The target was the large ribosomal subunit protein bL25 beta domain-containing protein from a Verrucomicrobiota bacterium.

Target sequence (possibly a single domain): MDEMIQAEVPLEPTGTAVGVKTFGGLLEQSLRTLAIECLPRDLPDRITVDISQLNIGDSIHVRDIQFPPGVTPRVQPDLTAFSLLAPVVEEEPAVVEAEAAAAGPEVITEKKEEGEAPAPAAKEKATKEKEQKK

Starting minibinder sequence: SRRRRMARMFRILYNNGMLGLREYGLEREARELDRAYEEVERAGAEDEEVNERFIRLFFRNMALVARNPEWRRYARRLRRVYEAARQ

The two are predicted to dock like this:
């Protein structure tokens, strides 16, 4: 009766993640179940993981999970269970991108004198352009 | 990589849809969405009928969650995730 068993139990996120609701992050759960070892009387139906403290860019690894008493994980402790991904930014950039696309060629307008060739080249290029117009 | 992009898209929708459904105690809807997602996973996200069934269910559920103002932006964001993956 006191022999340890191995089981796979579901991982469930709990709590209100400020990074999701306030900052718009997206939760990604990489492990749906977790292999554990425990006595039969200690076998949980699920392992809950508090995600309320996750910030965008953070991850919860197996080592970070708080297990019920008597429960030991049987997987690598550095596996990622949950991650909070950065939100999609969709505001002004699309509109500015359209305007910038029209102006985007200005990088091509030939500052190609290369990374700032030591300054005098820009002036010479302008003179050359003027002469070609004629 | 289209297959992998679509599979990840379904996983993200599922993970975040379940958060919303469970927060508001919509457990029947959560179980239903969970079953639909299991079918998507079992088919490797390659069965269009299964995928479309999941998507219809997902967005129906998001309409329920989006009755709450704090989740409207979130539901809109998830729609963008779906539309981006289809490109």
């Amino acid at each position: 009766m006191d022999e340890m068993i191995q089981a796979e139990v579901p991982l469930e996120p709990t709590g209100t993640a400020v990074g999701v609701k306030t900052f718009g992050g997206l939760l990604e759960q990489s492990l749906r179940t977790l292999a554990i070892e425990c006595l039969p009387r200690d076998l949980p139906d699920r392992i809950t993981v508090d995600i309320s403290q996750l910030n965008i860019g953070d991850s919860i690894h197996v080592r970070d999970i708080q297990f019920p008493p008597g429960v030991t994980p049987r997987v690598q402790p550095d596996l990622t269970a949950f991650s909070l991904l950065a939100p999609v930014v969709e505001e002004e950039p699309a509109v500015v991108e359209a305007e910038a696309a029209a102006a985007g060629p200005e990088v091509i307008t030939e500052k190609k004198e290369e990374g700032e060739a030591p300054a005098p080249a820009a002036k010479e290029k302008a003179t050359k352009e003027k002469e070609q117009k004629k | 990589s289209r297959r992998r992009r679509m599979a990840r898209m379904f996983r993200i929708l599922y993970n975040n849809g379940m958060l919303g459904l469970r927060e508001y105690g919509l457990e029947r809807e959560a179980r239903e969405l969970d079953r639909a997602y299991e079918e998507v996973e079992r088919a490797g996200a390659e069965d269009e009928e299964v995928n479309e069934r999941f998507i219809r269910l997902f967005f129906r559920n998001m309409a329920l969650v989006a009755r709450n103002p704090e989740w409207r932006r979130y539901a809109r964001r998830l729609r963008r995730v779906y539309e981006a993956a289809r490109q």

Nothing was measured: all structures and effects on binding were computed.

Carrying N16D and E41S, the binder was predicted to interact far more weakly than the baseline, initially the starting design. Binder Asn16, in helix 1, had rested against target Leu26 and Leu27 and hydrogen-bonded to the Leu27 backbone, while binder Glu41, in helix 2, had paired with target Arg32. The variant could not be placed reliably. Aspartate lacks the amide donor and serine the charge, so either swap may have contributed.

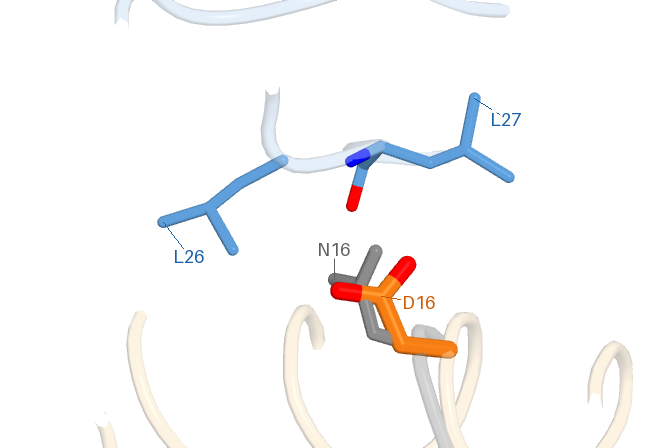
N16D overlaid on the earlier pose near target Leu26 and Leu27, with the old side chain gray, the new one orange and target residues blue. The close-ups each come from a single predicted structure, whose polar contacts are dashed; a bond that most other predictions lack is treated as absent in the text.

N16L with E70R likely made the binder much looser than the baseline, and its binding mode was uncertain. Leucine could offer packing at position 16 but no side-chain hydrogen bond. Binder Glu70, in helix 4, had formed a salt bridge with target Lys21, which arginine would be expected to repel.

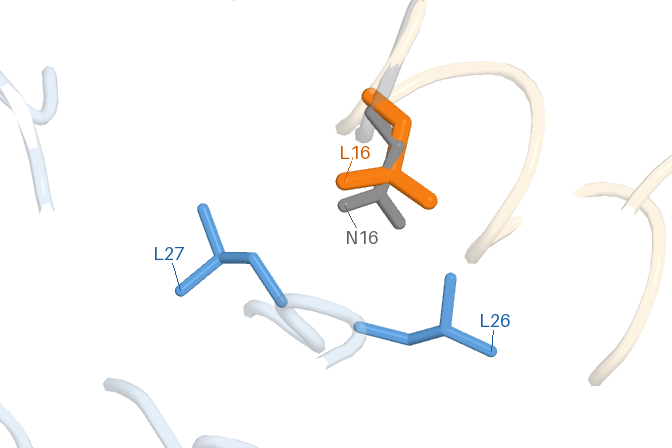
N16L overlaid on the earlier pose near target Leu26 and Leu27.

In comparison to the baseline, the binder carrying R8L and E70P showed a large predicted loss of affinity. Both swaps removed a salt-bridge partner: binder Arg8 in helix 1 for target Glu28, and binder Glu70 for target Lys21. Proline might also have disturbed helix 4, although no dependable model of the complex emerged.

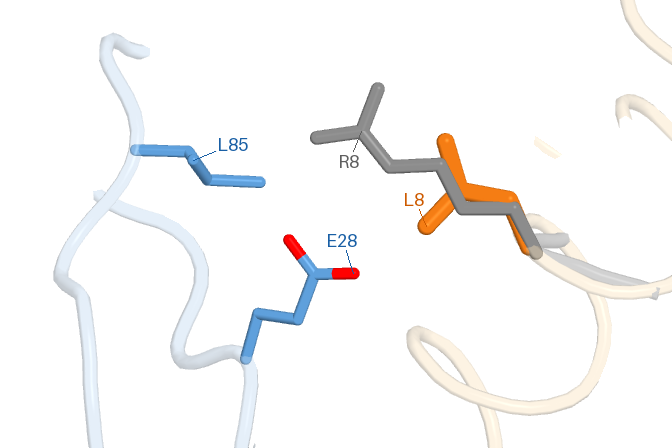
R8L overlaid on the earlier pose near target Glu28 and Leu85.

R8E with R22L was expected to weaken the complex greatly, and left the binder's position unresolved. Binder Arg22, in helix 1, had only grazed target Glu12. Charge reversal at position 8, setting one acid against another at target Glu28, seemed the likelier cause, but was not tested alone.

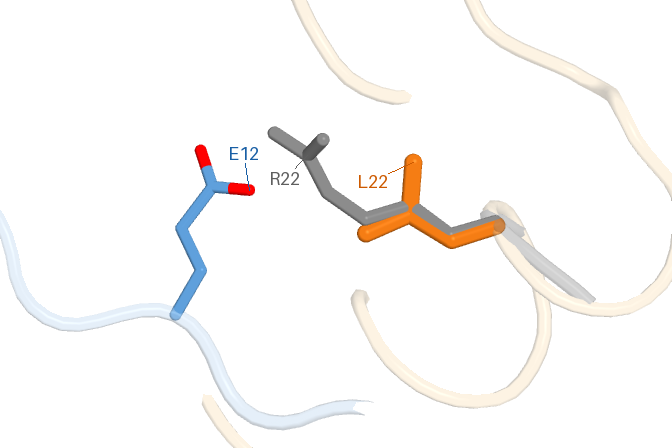
R22L overlaid on the earlier pose near target Glu12.

For the R11K and E23N variant, the interface was predicted to bind worse. In helix 1, binder Arg11 had paired with target Glu28, and binder Glu23 with target Lys21. Lysine kept the charge but lacked arginine's reach and forked hydrogen-bonding tip, while asparagine was neutral. The new contacts could not be assigned with confidence.

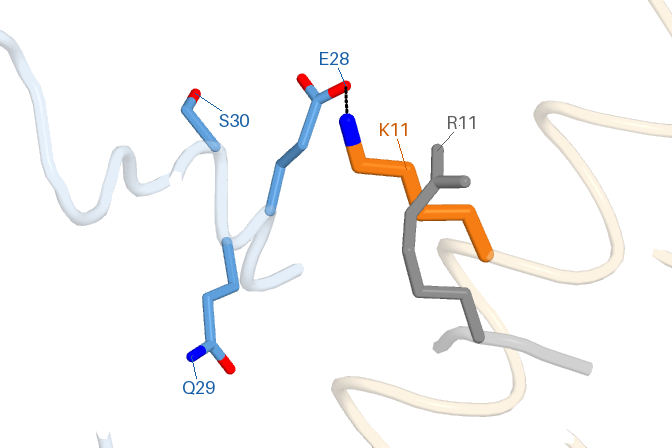
R11K near target Glu28, Gln29 and Ser30.

With R11D and E41V, the modelled interaction was far weaker than that of the baseline, and no trustworthy arrangement was found. Aspartate would bring a negative charge toward target Glu28, and valine could not replace the bridge to target Arg32. The larger drop than in the R11K variant was consistent with charge mattering at position 11, although the accompanying swaps differed.

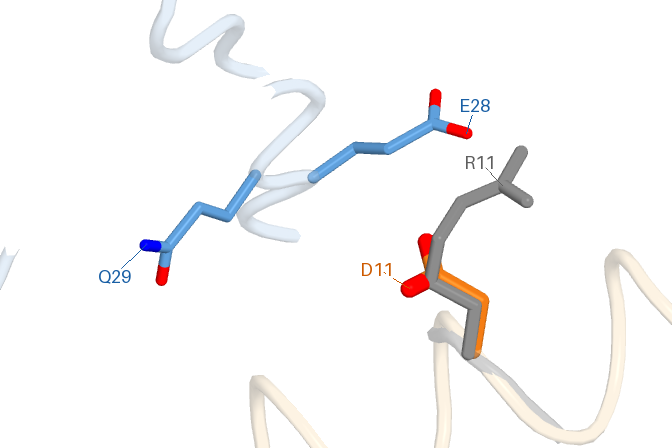
R11D overlaid on the earlier pose near target Glu28 and Gln29.

R22Q with Y74K likely loosened binding greatly. Binder Tyr74, in helix 4, had lain against target Val20 and Leu26, a nonpolar patch presumably ill suited to a charged lysine. Glutamine also removed the charge near target Glu12. The binder's placement was too doubtful to reveal new contacts.

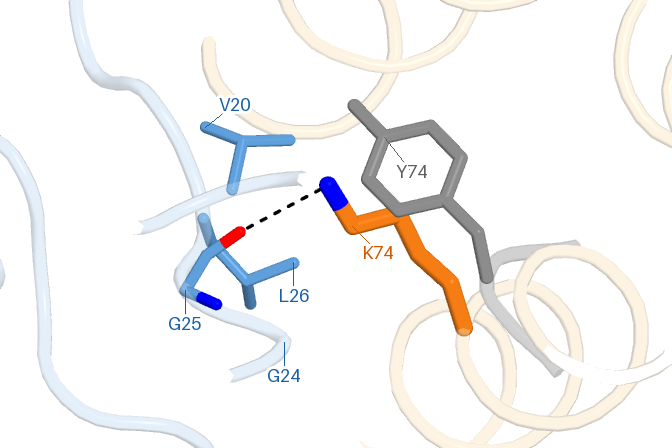
Y74K near target Val20, Gly24, Gly25 and Leu26.

Against the baseline, the binder carrying E38D and Y74L showed a large predicted gain in affinity. In helix 2, binder Glu38 had made no lasting contact, whereas the shorter Asp38 formed a salt bridge with target Arg32. Binder Leu74 kept the contact with target Val20 but gave up Leu26, and the binder shifted on the target. Position 74 thus appeared to accept a smaller side chain if it stayed nonpolar, though the credit could not be divided between the swaps. This variant became the baseline.

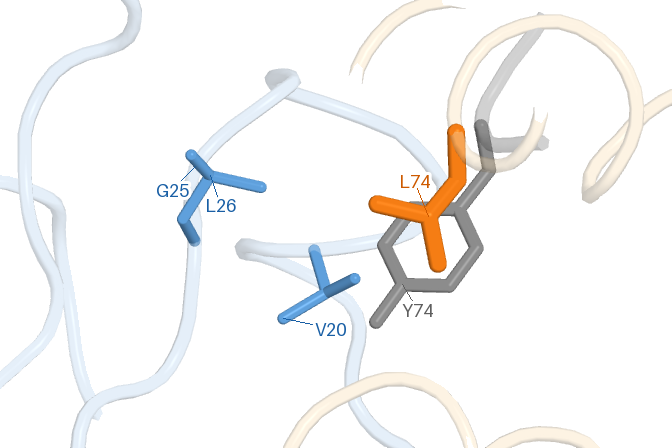
Y74L near target Val20, Gly25 and Leu26.

N15S with N61V was expected to strengthen the complex. In helix 1, binder Asn15 had packed against target Glu28 and Gln29. Ser15 instead touched Leu27 and Glu28, while preserving the hydrogen bond to the Gln29 backbone. Binder Arg11 gained packing against target Glu28 and Gln29, perhaps because serine left it more room. Position 61, in helix 3, had no persistent target contact before or after. Both swaps were carried forward.

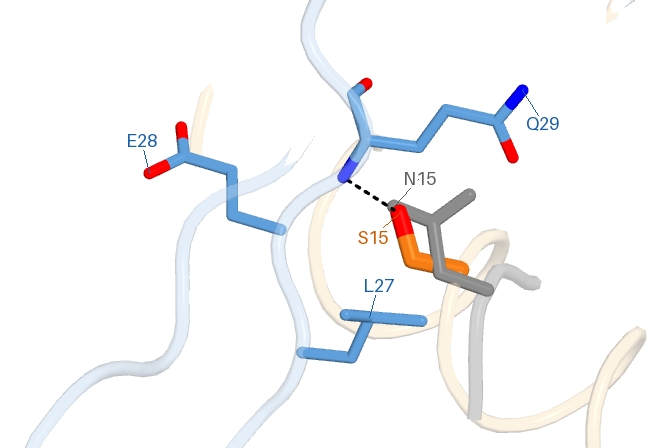
N15S near target Leu27, Glu28 and Gln29.

For the R8M and S15V variant, predicted binding was far worse. Binder Met8 lost arginine's packing and salt bridge with target Glu28. Binder Val15 touched only target Leu27 and, lacking a hydroxyl, made no hydrogen bond to Gln29. The binder moved, and its Arg11 let go of target Glu28 and Gln29. A new hydrogen bond from binder Glu23 to target Thr16 apparently could not offset these losses along the strand.

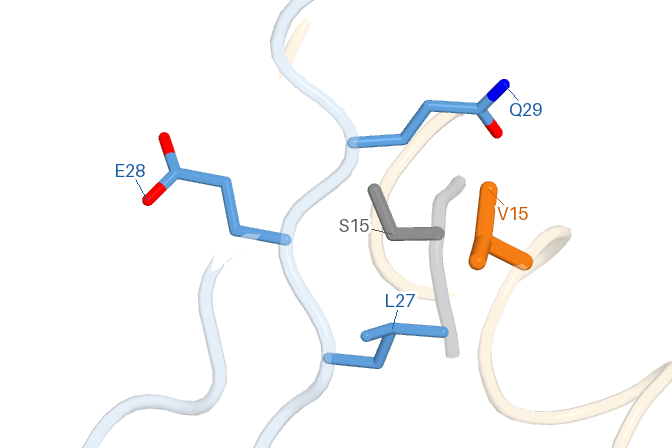
S15V near target Leu27, Glu28 and Gln29.

Carrying A7E and Y14W, the binder formed a stronger predicted interaction than the baseline. Both swaps lay in helix 1, where neither Ala7 nor Glu7 held a steady target contact. Binder Tyr14 had packed against target Arg32, and Trp14 reached both Arg32 and Gln29. The broader ring plausibly covered more of these long side chains, although an indirect effect of Glu7 remained possible. The baseline took on both swaps.

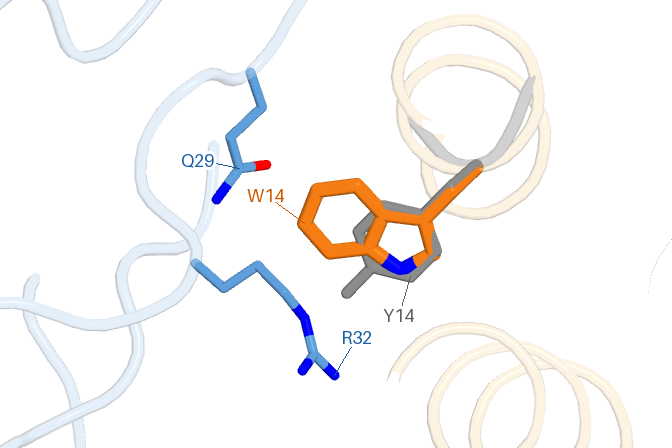
Y14W near target Gln29 and Arg32, with the old binder overlaid on the new pose.

R4P with I12V likely made the binder neither appreciably tighter nor looser. In helix 1, binder Ile12 had touched target Leu26, Glu28 and Leu85, and the shorter valine retained only Leu26. Position 4 made no regular contact in either form. A new salt bridge between binder Arg80 and target Glu92 may have compensated, or the lost packing may have mattered little. The baseline was retained.

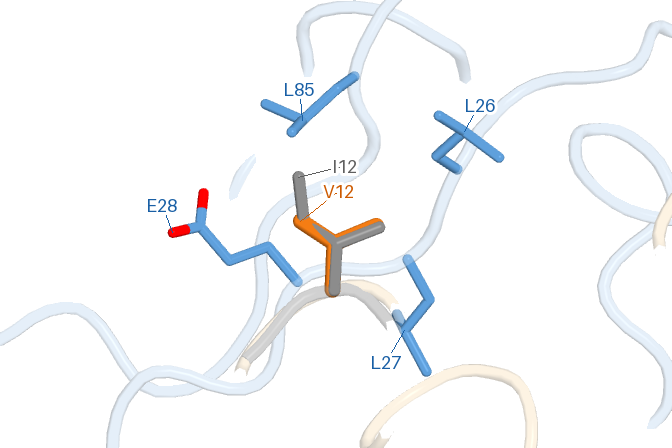
I12V near target Leu26, Leu27, Glu28 and Leu85, with the old binder overlaid on the new pose.

Compared with the baseline, the binder carrying R22M and D34I showed a large computed loss of affinity. By this stage binder Arg22 packed against and formed a salt bridge with target Glu12, while binder Asp34, in helix 2, paired with target Arg32. Neither nonpolar replacement could sustain an ion pair, which may explain why no convincing binding mode remained.

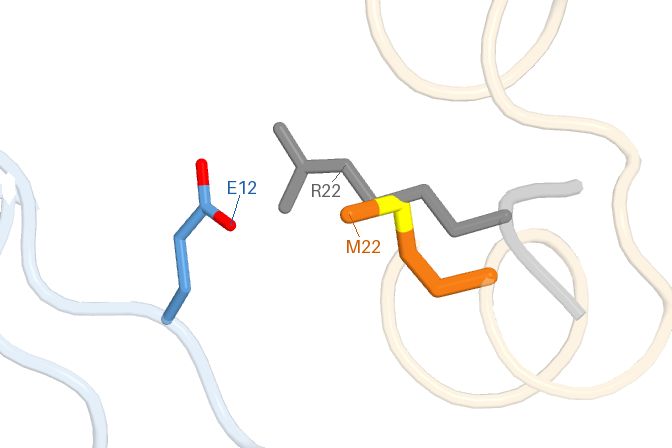
R22M overlaid on the earlier pose near target Glu12.

R5Q with R22K was expected to weaken the complex. Binder Lys22 preserved both the packing and the salt bridge with target Glu12, and position 5, in helix 1, had no stable target contact before or after. The binder shifted, but the contacts did not explain the decline.

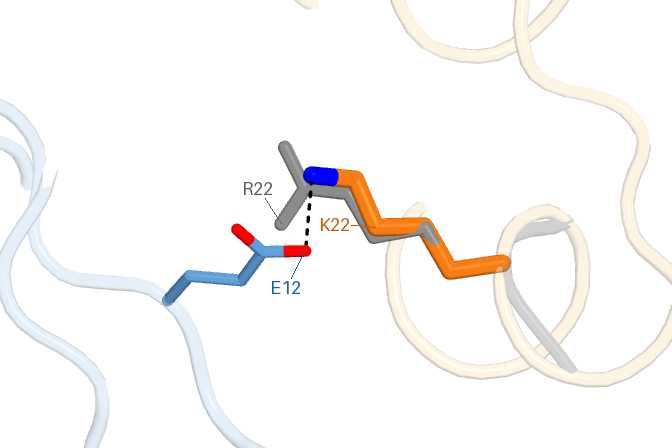
R22K near target Glu12, with the old binder overlaid on the new pose.

For the G17A and Y24L variant, the interface was predicted to bind better. Neither helix 1 position engaged the target consistently, before or after. Binder Asn16 gained packing against target Leu26, while binder Ser15 lost its contact with target Glu28. Alanine favors helices more than glycine and may have steadied the binding helix, but the contacts gave no clear explanation. This variant replaced the baseline.

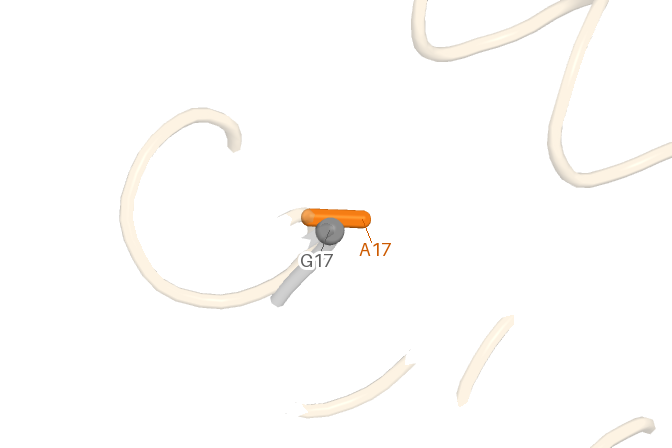
G17A, with no target residue close enough to be drawn.

With W71D and R77V, the predicted interaction was far weaker than that of the baseline. In helix 4, binder Trp71 had leaned on target Lys21, and binder Arg77 had packed against target Gly24 and hydrogen-bonded to the backbones of Val20 and Gly24. Aspartate offered little packing surface and valine no side-chain donor, so this helix probably lost its hold, though the variant's placement was unreliable.

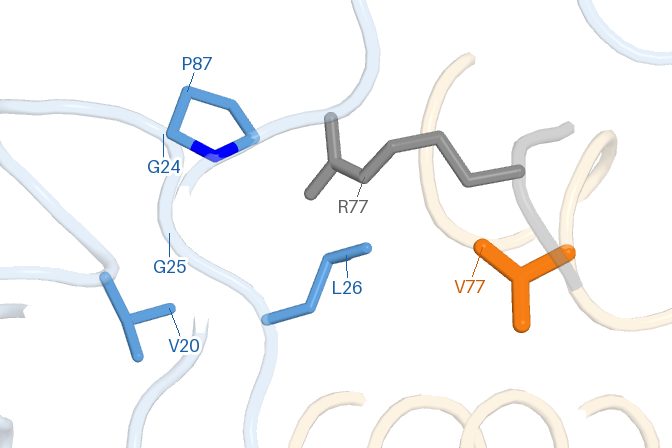
R77V near target Val20, Gly24, Gly25, Leu26 and Pro87.

The best design was the G17A and Y24L variant, which also carried A7E, Y14W, N15S, E38D, N61V and Y74L. It had a confidently modelled interface and was predicted to bind far better than the starting design.

Final sequence: SRRRRMERMFRILWSNAMLGLRELGLEREARELDRAYDEVERAGAEDEEVNERFIRLFFRVMALVARNPEWRRLARRLRRVYEAARQ

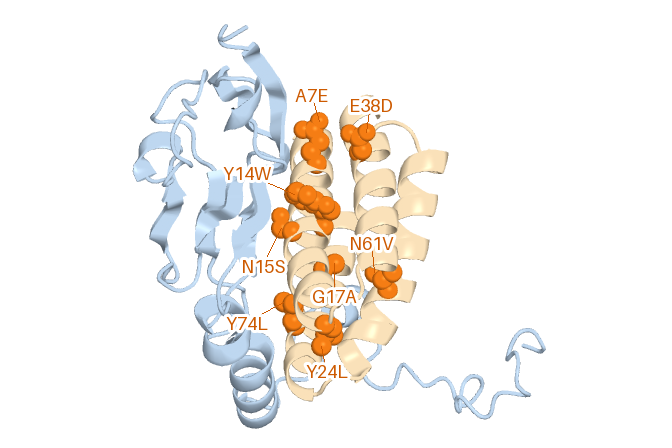
The final complex, with the target pale blue, the binder pale orange and side chains differing from the start shown as orange spheres.

Overall, the predictions favored a binder whose helix 1 followed the target strand from Leu26 to Gln29. There, arginines at binder positions 8 and 11 paired with target Glu28, and the small polar Ser15 and Asn16 hydrogen-bonded to the target backbone. Nonpolar binder residues supplied packing: Ile12 against target Leu26 and Leu85, where valine was tolerated, and Leu19 against target Pro13, Leu27 and Ile51. Binder Arg22 was favored beside target Glu12.

Target Arg32 was best met by acids at binder positions 34 and 38 and aromatic rings at 14 and 37. Target Lys21 was held by binder Glu23, Glu70 and Trp71. Helix 4 also provided the compact, nonpolar Leu74 against target Val20, Arg77 for the Val20 and Gly24 backbones, and Arg80 for target Glu91.

The predictions argued against neutralizing or reversing the paired charges, putting nonpolar side chains at binder positions 15 or 16, placing lysine at 74, or shortening 71 and 77 together. Even variants with lysine in place of Arg11 or Arg22 fared worse. Because swaps always came in pairs, each preference for an individual position remained an inference.